# Shaping a nanobody against a DUF1491 family protein

The starting design is a nanobody that lies across a helix and the neighbouring strands of its target, a DUF1491 family protein.

Target sequence: MRITSELFVSQLMRRVFNDGGFAAVERKGAESAGAIYIVTRDRLGQVTLYAPAFQSLVEESGTRAFVREAQTEEVEFRARFEREARFDPDFWLVEIETSEPEKYLEILEA

Starting nanobody: EVQLVESGGGVVQPGGSLRLSCVASRISVRDSIMAWYRQTPGNQRDWLATIMIDGGTYYADSVKGRFTVSRDNAKNTVYLQMNSLRPEDTALYYCRDLLNGYWGQGTLVTVSS

Predicted structure:
Amino acid sequence: MRITSELFVSQLMRRVFNDGGFAAVERKGAESAGAIYIVTRDRLGQVTLYAPAFQSLVEESGTRAFVREAQTEEVEFRARFEREARFDPDFWLVEIETSEPEKYLEILEA
Amino acid sequence: EVQLVESGGGVVQPGGSLRLSCVASRISVRDSIMAWYRQTPGNQRDWLATIMIDGGTYYADSVKGRFTVSRDNAKNTVYLQMNSLRPEDTALYYCRDLLNGYWGQGTLVTVSS
Repeated sequence: MRITSELFVSQLMRRVFNDGGFAAVERKGAESAGAIYIVTRDRLGQVTLYAPAFQSLVEESGTRAFVREAQTEEVEFRARFEREARFDPDFWLVEIETSEPEKYLEILEA
Repeated sequence: EVQLVESGGGVVQPGGSLRLSCVASRISVRDSIMAWYRQTPGNQRDWLATIMIDGGTYYADSVKGRFTVSRDNAKNTVYLQMNSLRPEDTALYYCRDLLNGYWGQGTLVTVSS
């Protein structure tokens, strides 16, 4: 049984804070099954997005896995998700500040 | 409409104490992750403290040992107890709902001799 999206997010945030990092929800999605996108930002303002792996989107069981996308500028990132929100209003967008996102996320090679 | 309203700011001498309050409406602080931030002119907002849904607390190194975040679920209120205040603690203090993405409007704290 896969935990809800809200519980996954809150547990992720706890783990990041416990290690001295920071986390916040930039956009709240559907509590039960909203798709979860994770974003990190570097000191230069470059954005790295961790999108749900395909299996995580189609299966309600098992662990959530992510695919790392190429870095973008903040403007490009914002434009993508403004359009995305028109098609899927239920996704979560969660920022984590950590040098080691793979510590908290199961990241698959694309 | 969700609102977070901070209060308790004021002028205090170095070494003094203040307790800030953040009263929430239309959300439950019990069911969220609540945080305190501060901002000095010309700078971005700095995170200070977080209280998790289960009551666990976390602090920035700059305030650890001096500031305590807490909540009263019956009053739907989050607190920041600030002790041993220093002039560099002078700032506008904000409450934030980290899970739902809401900010308060801020309360000013001035620490001066």

Every structure and effect on binding described here comes from computation rather than experiment. Numbering is sequential along each chain, not by an antibody scheme.

Along the target helix, binder I33 in CDR1 rests on S10 and M13. From binder CDR2, T50 meets target F17, Y58 covers target F17 and N18, and M52 lies against target R14, with which D54 forms a salt bridge. In the binder framework, Y37 and W47 touch target F22, and W47 also reaches F17. In CDR3, L98 contacts target M13 and F17 and makes a backbone-to-backbone hydrogen bond with target V25, while N100 hydrogen-bonds to target K28.

Each mutant changes the binder and is compared with the template, the best design so far.

## 1. T50L/L99V

Problem: What do leucine at 50 and valine at 99 do together?

Solution: T50L/L99V is predicted to impair binding severely. In the template, T50 touches target F17, while L99 only grazes target E6, V9, V25, K28 and W92. The mutant cannot be placed reliably, and neither change can be singled out. The template stays.

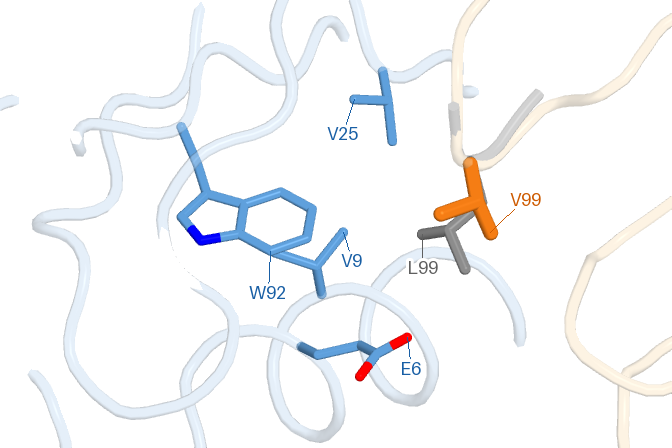
L99V near target E6, V9, V25 and W92, with the old side chain gray, the new one orange and target residues blue. In every panel, a dashed line is a polar contact in that particular model; the text follows the consensus of the predictions, so the two can differ.

## 2. Y58P/L98I

Problem: How about proline at 58 with isoleucine at 98?

Solution: Y58P/L98I greatly impairs predicted binding and is dropped. Both original residues contact target F17, and no dependable arrangement emerges without them. Proline removes a ring and constrains the backbone, while isoleucine branches closer to the main chain; either could matter.

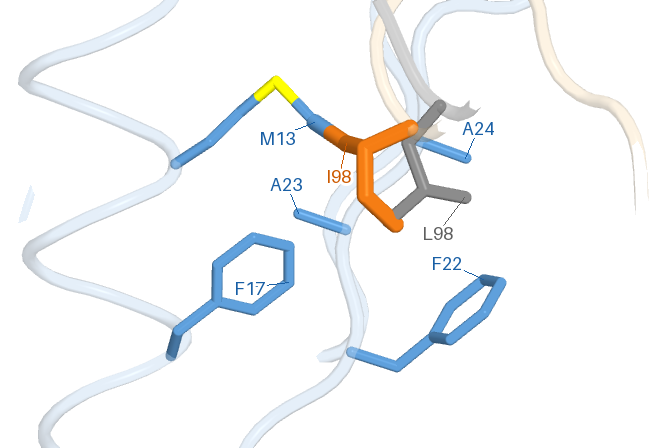
L98I beside target M13, F17, F22 and A24.

## 3. M52F/D54E

Problem: What happens when CDR2 takes a ring at 52 and a longer acid at 54?

Solution: M52F/D54E is predicted to improve binding and becomes the template. Where methionine meets only target R14, F52 spans target M13, R14 and F17. E54 keeps the salt bridge and also lies against R14, and binder Y58 gains a hydrogen bond to target N18. Fuller coverage of the helix probably helps, though the credit belongs to the pair.

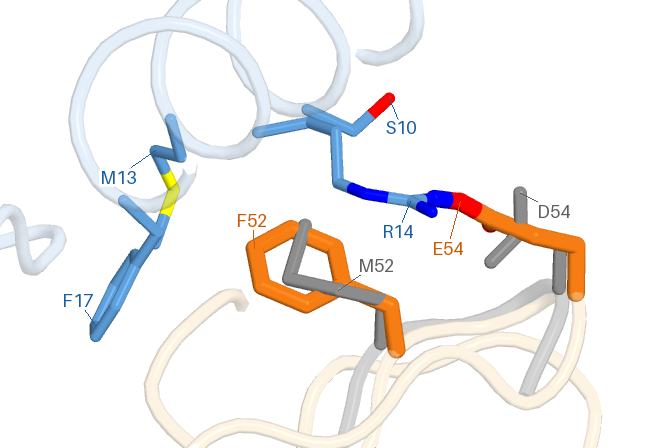
M52F/D54E with target S10, M13, R14 and F17.

## 4. T50W/N100H

Problem: What follows from tryptophan at 50 and histidine at 100?

Solution: T50W/N100H is expected to impair binding heavily, so the template stands. T50 ordinarily touches target F17, and N100 hydrogen-bonds to target K28. The mutant has no trustworthy placement. Tryptophan may crowd the helix, or histidine may miss the lysine.

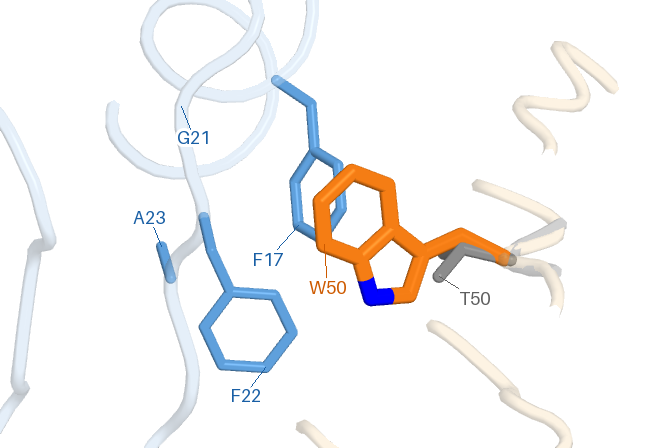
T50W laid onto the template's pose, near target F17, G21, F22 and A23.

## 5. L98R

Problem: How does arginine fare at 98 in CDR3?

Solution: A large impairment of binding is predicted for L98R, and leucine stays. Leucine sits against target F17 while its backbone pairs with target V25. Arginine yields no convincing complex, plausibly because a long, charged side chain suits this nonpolar patch poorly.

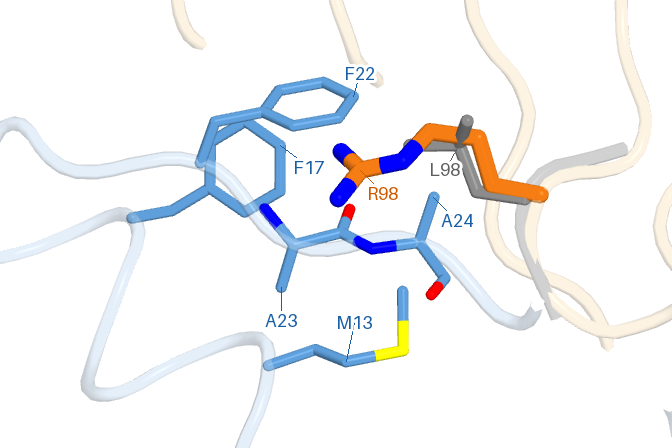
L98R laid onto the template's pose, beside target M13, F17 and F22.

## 6. Y58F

Problem: What does removing the hydroxyl at 58 do?

Solution: Y58F improves predicted binding and is carried forward. The hydrogen bond to target N18 disappears, but the ring still covers target F17 and N18 and now reaches R14. Binder L98 also gains contact with target F22. The added packing apparently outweighs the hydrogen bond, which may be worth little where water competes.

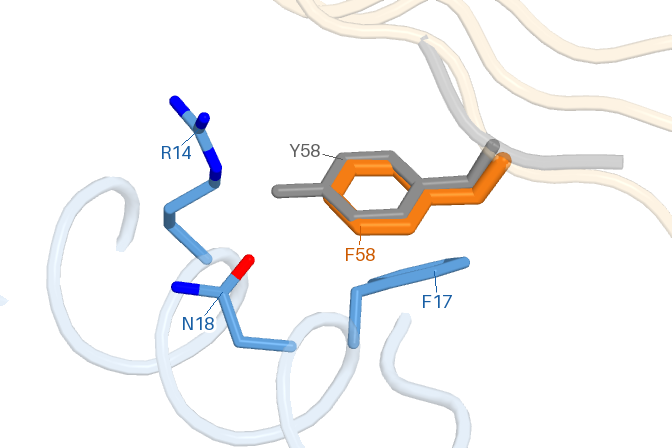
Y58F with target R14, F17 and N18.

## 7. L98I

Problem: What does isoleucine at 98 do on its own?

Solution: L98I is predicted to impair binding, and the template keeps leucine. The backbone bond to target V25 and the contact with target F17 survive, but the side chain trades target F22 for M13 and A24. These isomers are similarly hydrophobic, so shape probably makes the difference.

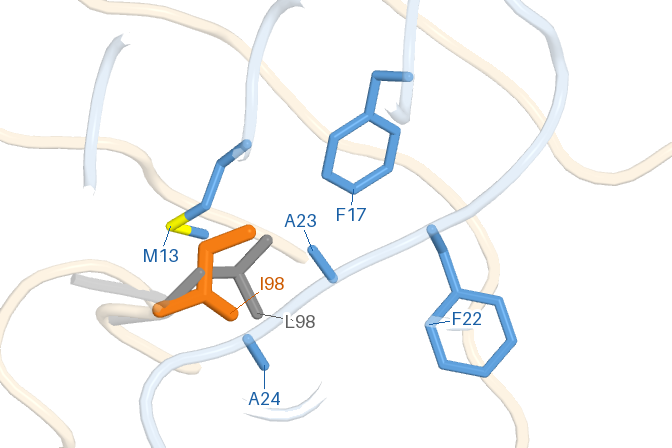
L98I among target M13, F17, F22 and A24.

## 8. L98F

Problem: And an aromatic ring at the same position?

Solution: With L98F, predicted binding is sharply impaired, and the change is discarded. Leucine fits against target F17 and F22, whereas the mutant finds no reliable position. A larger, rigid ring may not fit while the backbone remains paired with target V25.

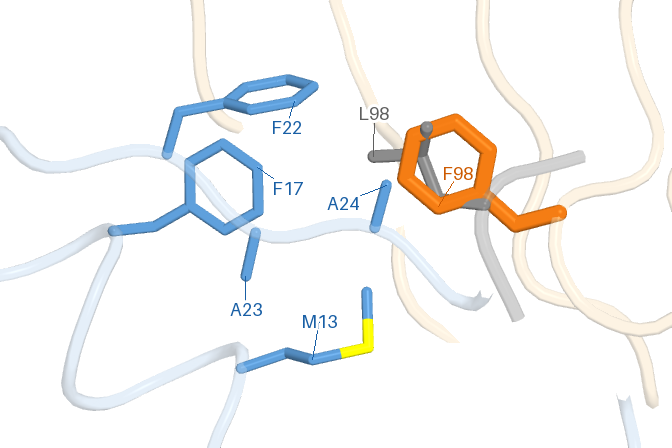
L98F near target M13, F17, F22 and A23.

## 9. L99I

Problem: What comes of swapping leucine for its isomer at 99?

Solution: L99I is predicted to impair binding severely, so L99 remains. The side chain's contact moves from target E6 to K28, and binder N100 stops resting against that lysine. Branching near the backbone may unsettle CDR3, although these modest shifts hardly explain so large an effect.

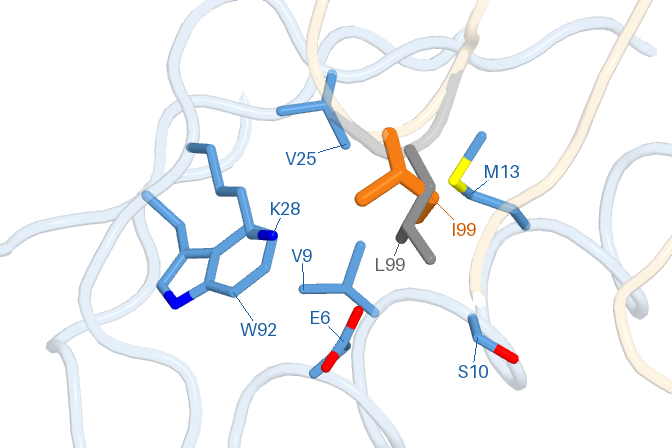
L99I with target E6, V9, V25, K28 and W92.

## 10. F52P

Problem: How does the binder respond to proline at 52?

Solution: Binding is expected to be greatly impaired by F52P, which is set aside. Phenylalanine covers target M13, R14 and F17, and with proline the complex cannot be modelled with confidence. Proline offers less surface and may also distort CDR2.

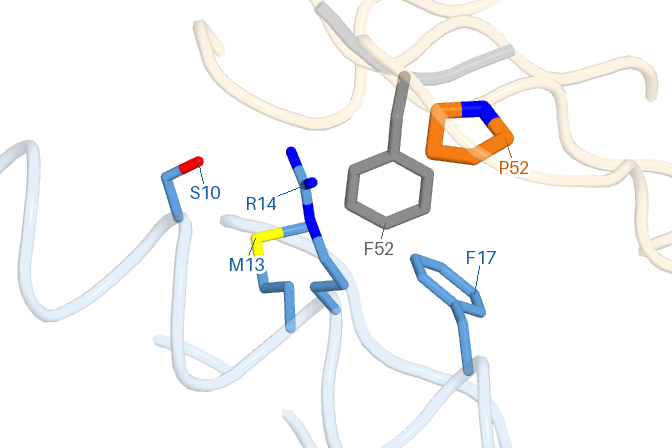
F52P beside target S10, M13, R14 and F17.

## 11. F58H

Problem: What if the ring at 58 is histidine's?

Solution: F58H strongly impairs predicted binding, leaving the template unchanged. Histidine keeps the contact with target F17 but loses target R14 and N18. The smaller, more polar ring seems unable to span this stretch of helix as phenylalanine does.

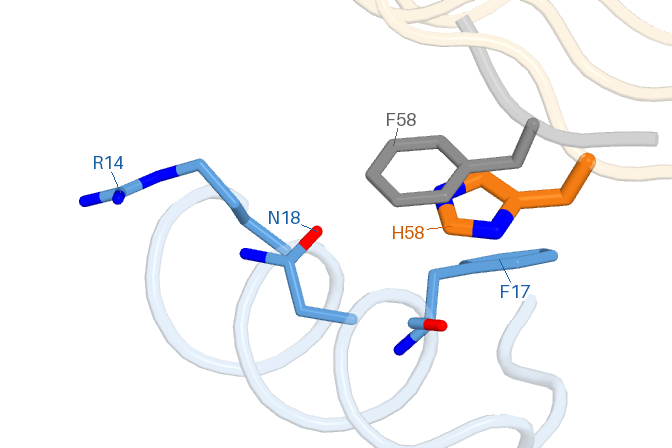
F58H with target R14, F17 and N18.

## 12. G101A

Problem: What is the effect of adding a methyl group at 101 in CDR3?

Solution: G101A is predicted to improve binding and joins the template. Glycine scarcely reaches target V25, whereas alanine sits against it. The methyl probably fills a small nonpolar gap, and it may also make the loop less flexible.

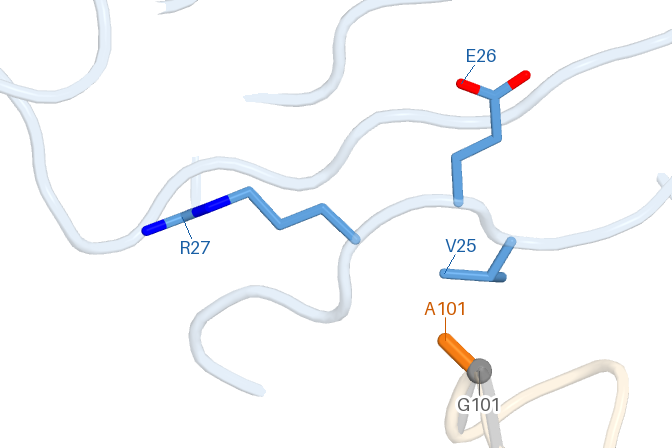
G101A beside target V25, E26 and R27.

## 13. R96W/L98E

Problem: What do tryptophan at 96 and glutamate at 98 bring to CDR3?

Solution: R96W/L98E is predicted to impair binding greatly and is not kept. Position 96 is marginal before and after. E98 retains target M13 and hydrogen-bonds to the backbone of target V25, but loses leucine's contacts with target F17, F22 and A24. The binder shifts, parting its I33, Y37 and T50 from target M13, F22 and F17, respectively. Charge in a nonpolar patch is a plausible cause, but tryptophan may contribute.

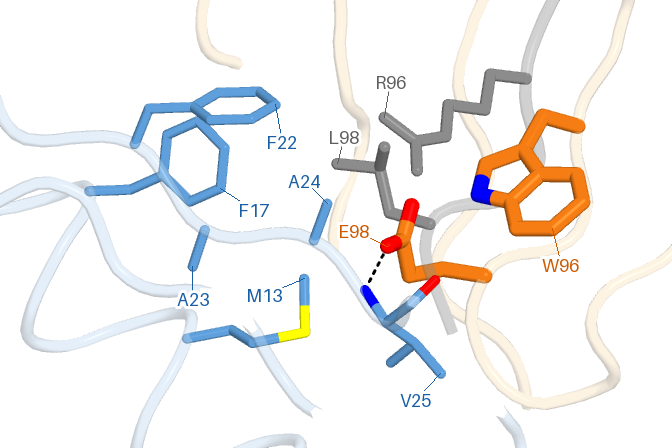
R96W/L98E with target M13, F17, F22, A24 and V25.

## 14. L99D

Problem: How does aspartate behave at 99?

Solution: Predicted binding is heavily impaired by L99D, so the template holds. Leucine lies against target E6, and the mutant has no credible bound arrangement. The acids might repel, though uncharged isoleucine's result suggests that leucine's shape matters too.

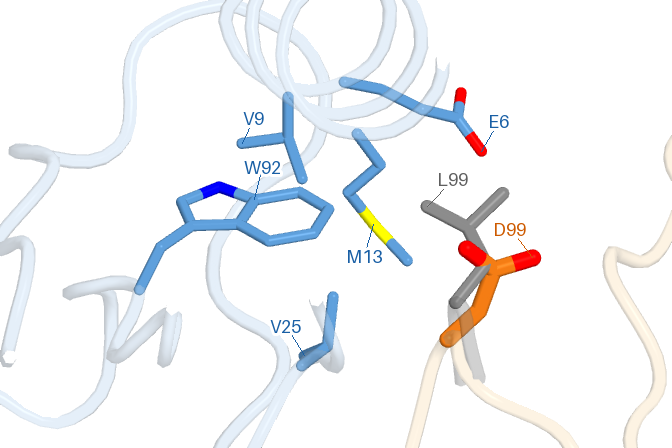
L99D near target E6, V9, M13, V25 and W92.

## 15. F52E

Problem: What happens with glutamate at 52, beside target R14?

Solution: F52E is expected to impair binding severely, and phenylalanine stays. Glutamate forms a salt bridge with target R14 but gives up target M13 and F17. Binder F58 also loses target R14, and L98 loses target M13 and F22. The new charge pair apparently cannot replace broad nonpolar coverage.

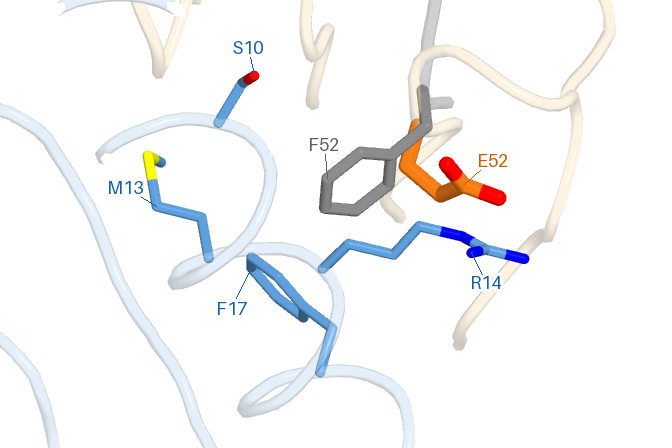
F52E with target S10, M13, R14 and F17.

## 16. N100D

Problem: What about an acid at 100, facing target K28?

Solution: N100D is predicted to impair binding and is left out. The hydrogen bond to target K28 becomes a salt bridge, but binder L98 loses target F22 and A24, and L99 loses target E6. An exposed salt bridge may repay too little for the lost CDR3 packing.

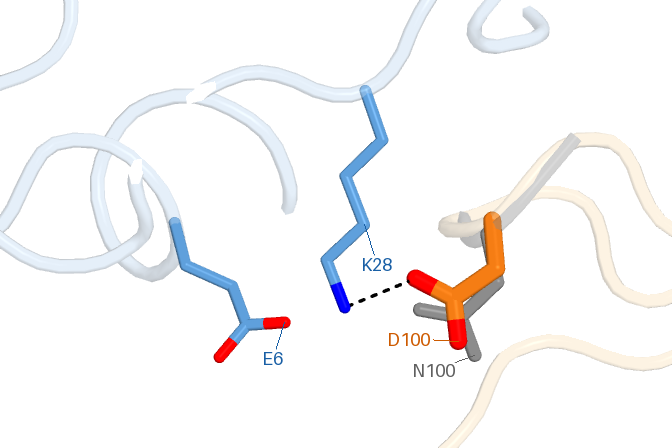
N100D with target E6 and K28.

## 17. L99Y/A101D

Problem: What results from tyrosine at 99 with aspartate at 101?

Solution: For L99Y/A101D, the prediction is greatly impaired binding, and the template is retained. L99 touches target E6 and A101 touches target V25, but the mutant's placement is too uncertain to assign contacts. Bulk at 99, charge beside the valine, or both could be responsible.

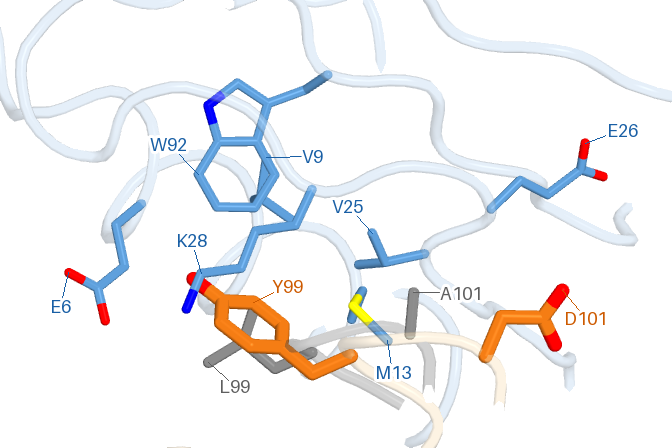
L99Y/A101D near target E6, V25, E26, K28 and W92.

## What the target asks of a binder

The best design carries M52F/D54E/Y58F/G101A. It is predicted to bind far better than the starting design, and its interface is modelled with confidence.

Final nanobody: EVQLVESGGGVVQPGGSLRLSCVASRISVRDSIMAWYRQTPGNQRDWLATIFIEGGTFYADSVKGRFTVSRDNAKNTVYLQMNSLRPEDTALYYCRDLLNAYWGQGTLVTVSS

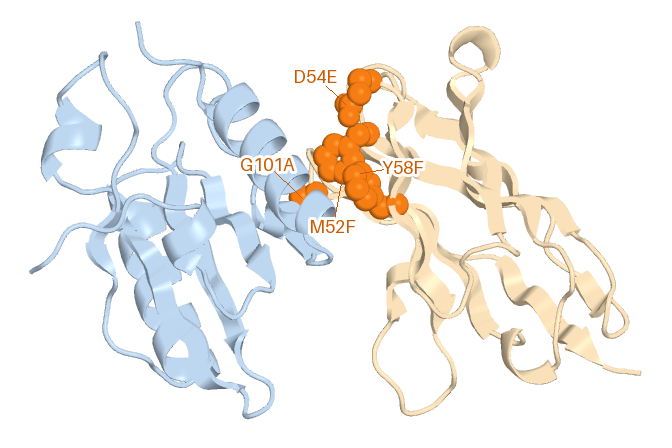
The whole final complex, with the target pale blue, the binder pale orange and side chains that differ from the start as orange spheres.

The predictions favor broad nonpolar coverage of target M13, F17 and F22, extending along R14. In the binder, that means phenylalanine at 52 and 58, with E54 supplying the salt bridge to target R14, though its separate contribution is untested. Binder I33, Y37, W47 and T50 complete this surface.

In CDR3, they favor leucine at both 98 and 99, with the backbone of 98 paired to target V25. They also prefer neutral asparagine at 100 against target K28, and alanine at 101 against target V25.

They disfavor altered branching or charge at 98 and 99, a ring at 98, proline at 52 and histidine at 58. They also weigh against salt bridges gained at the expense of packing, as with acids at 52 and 100.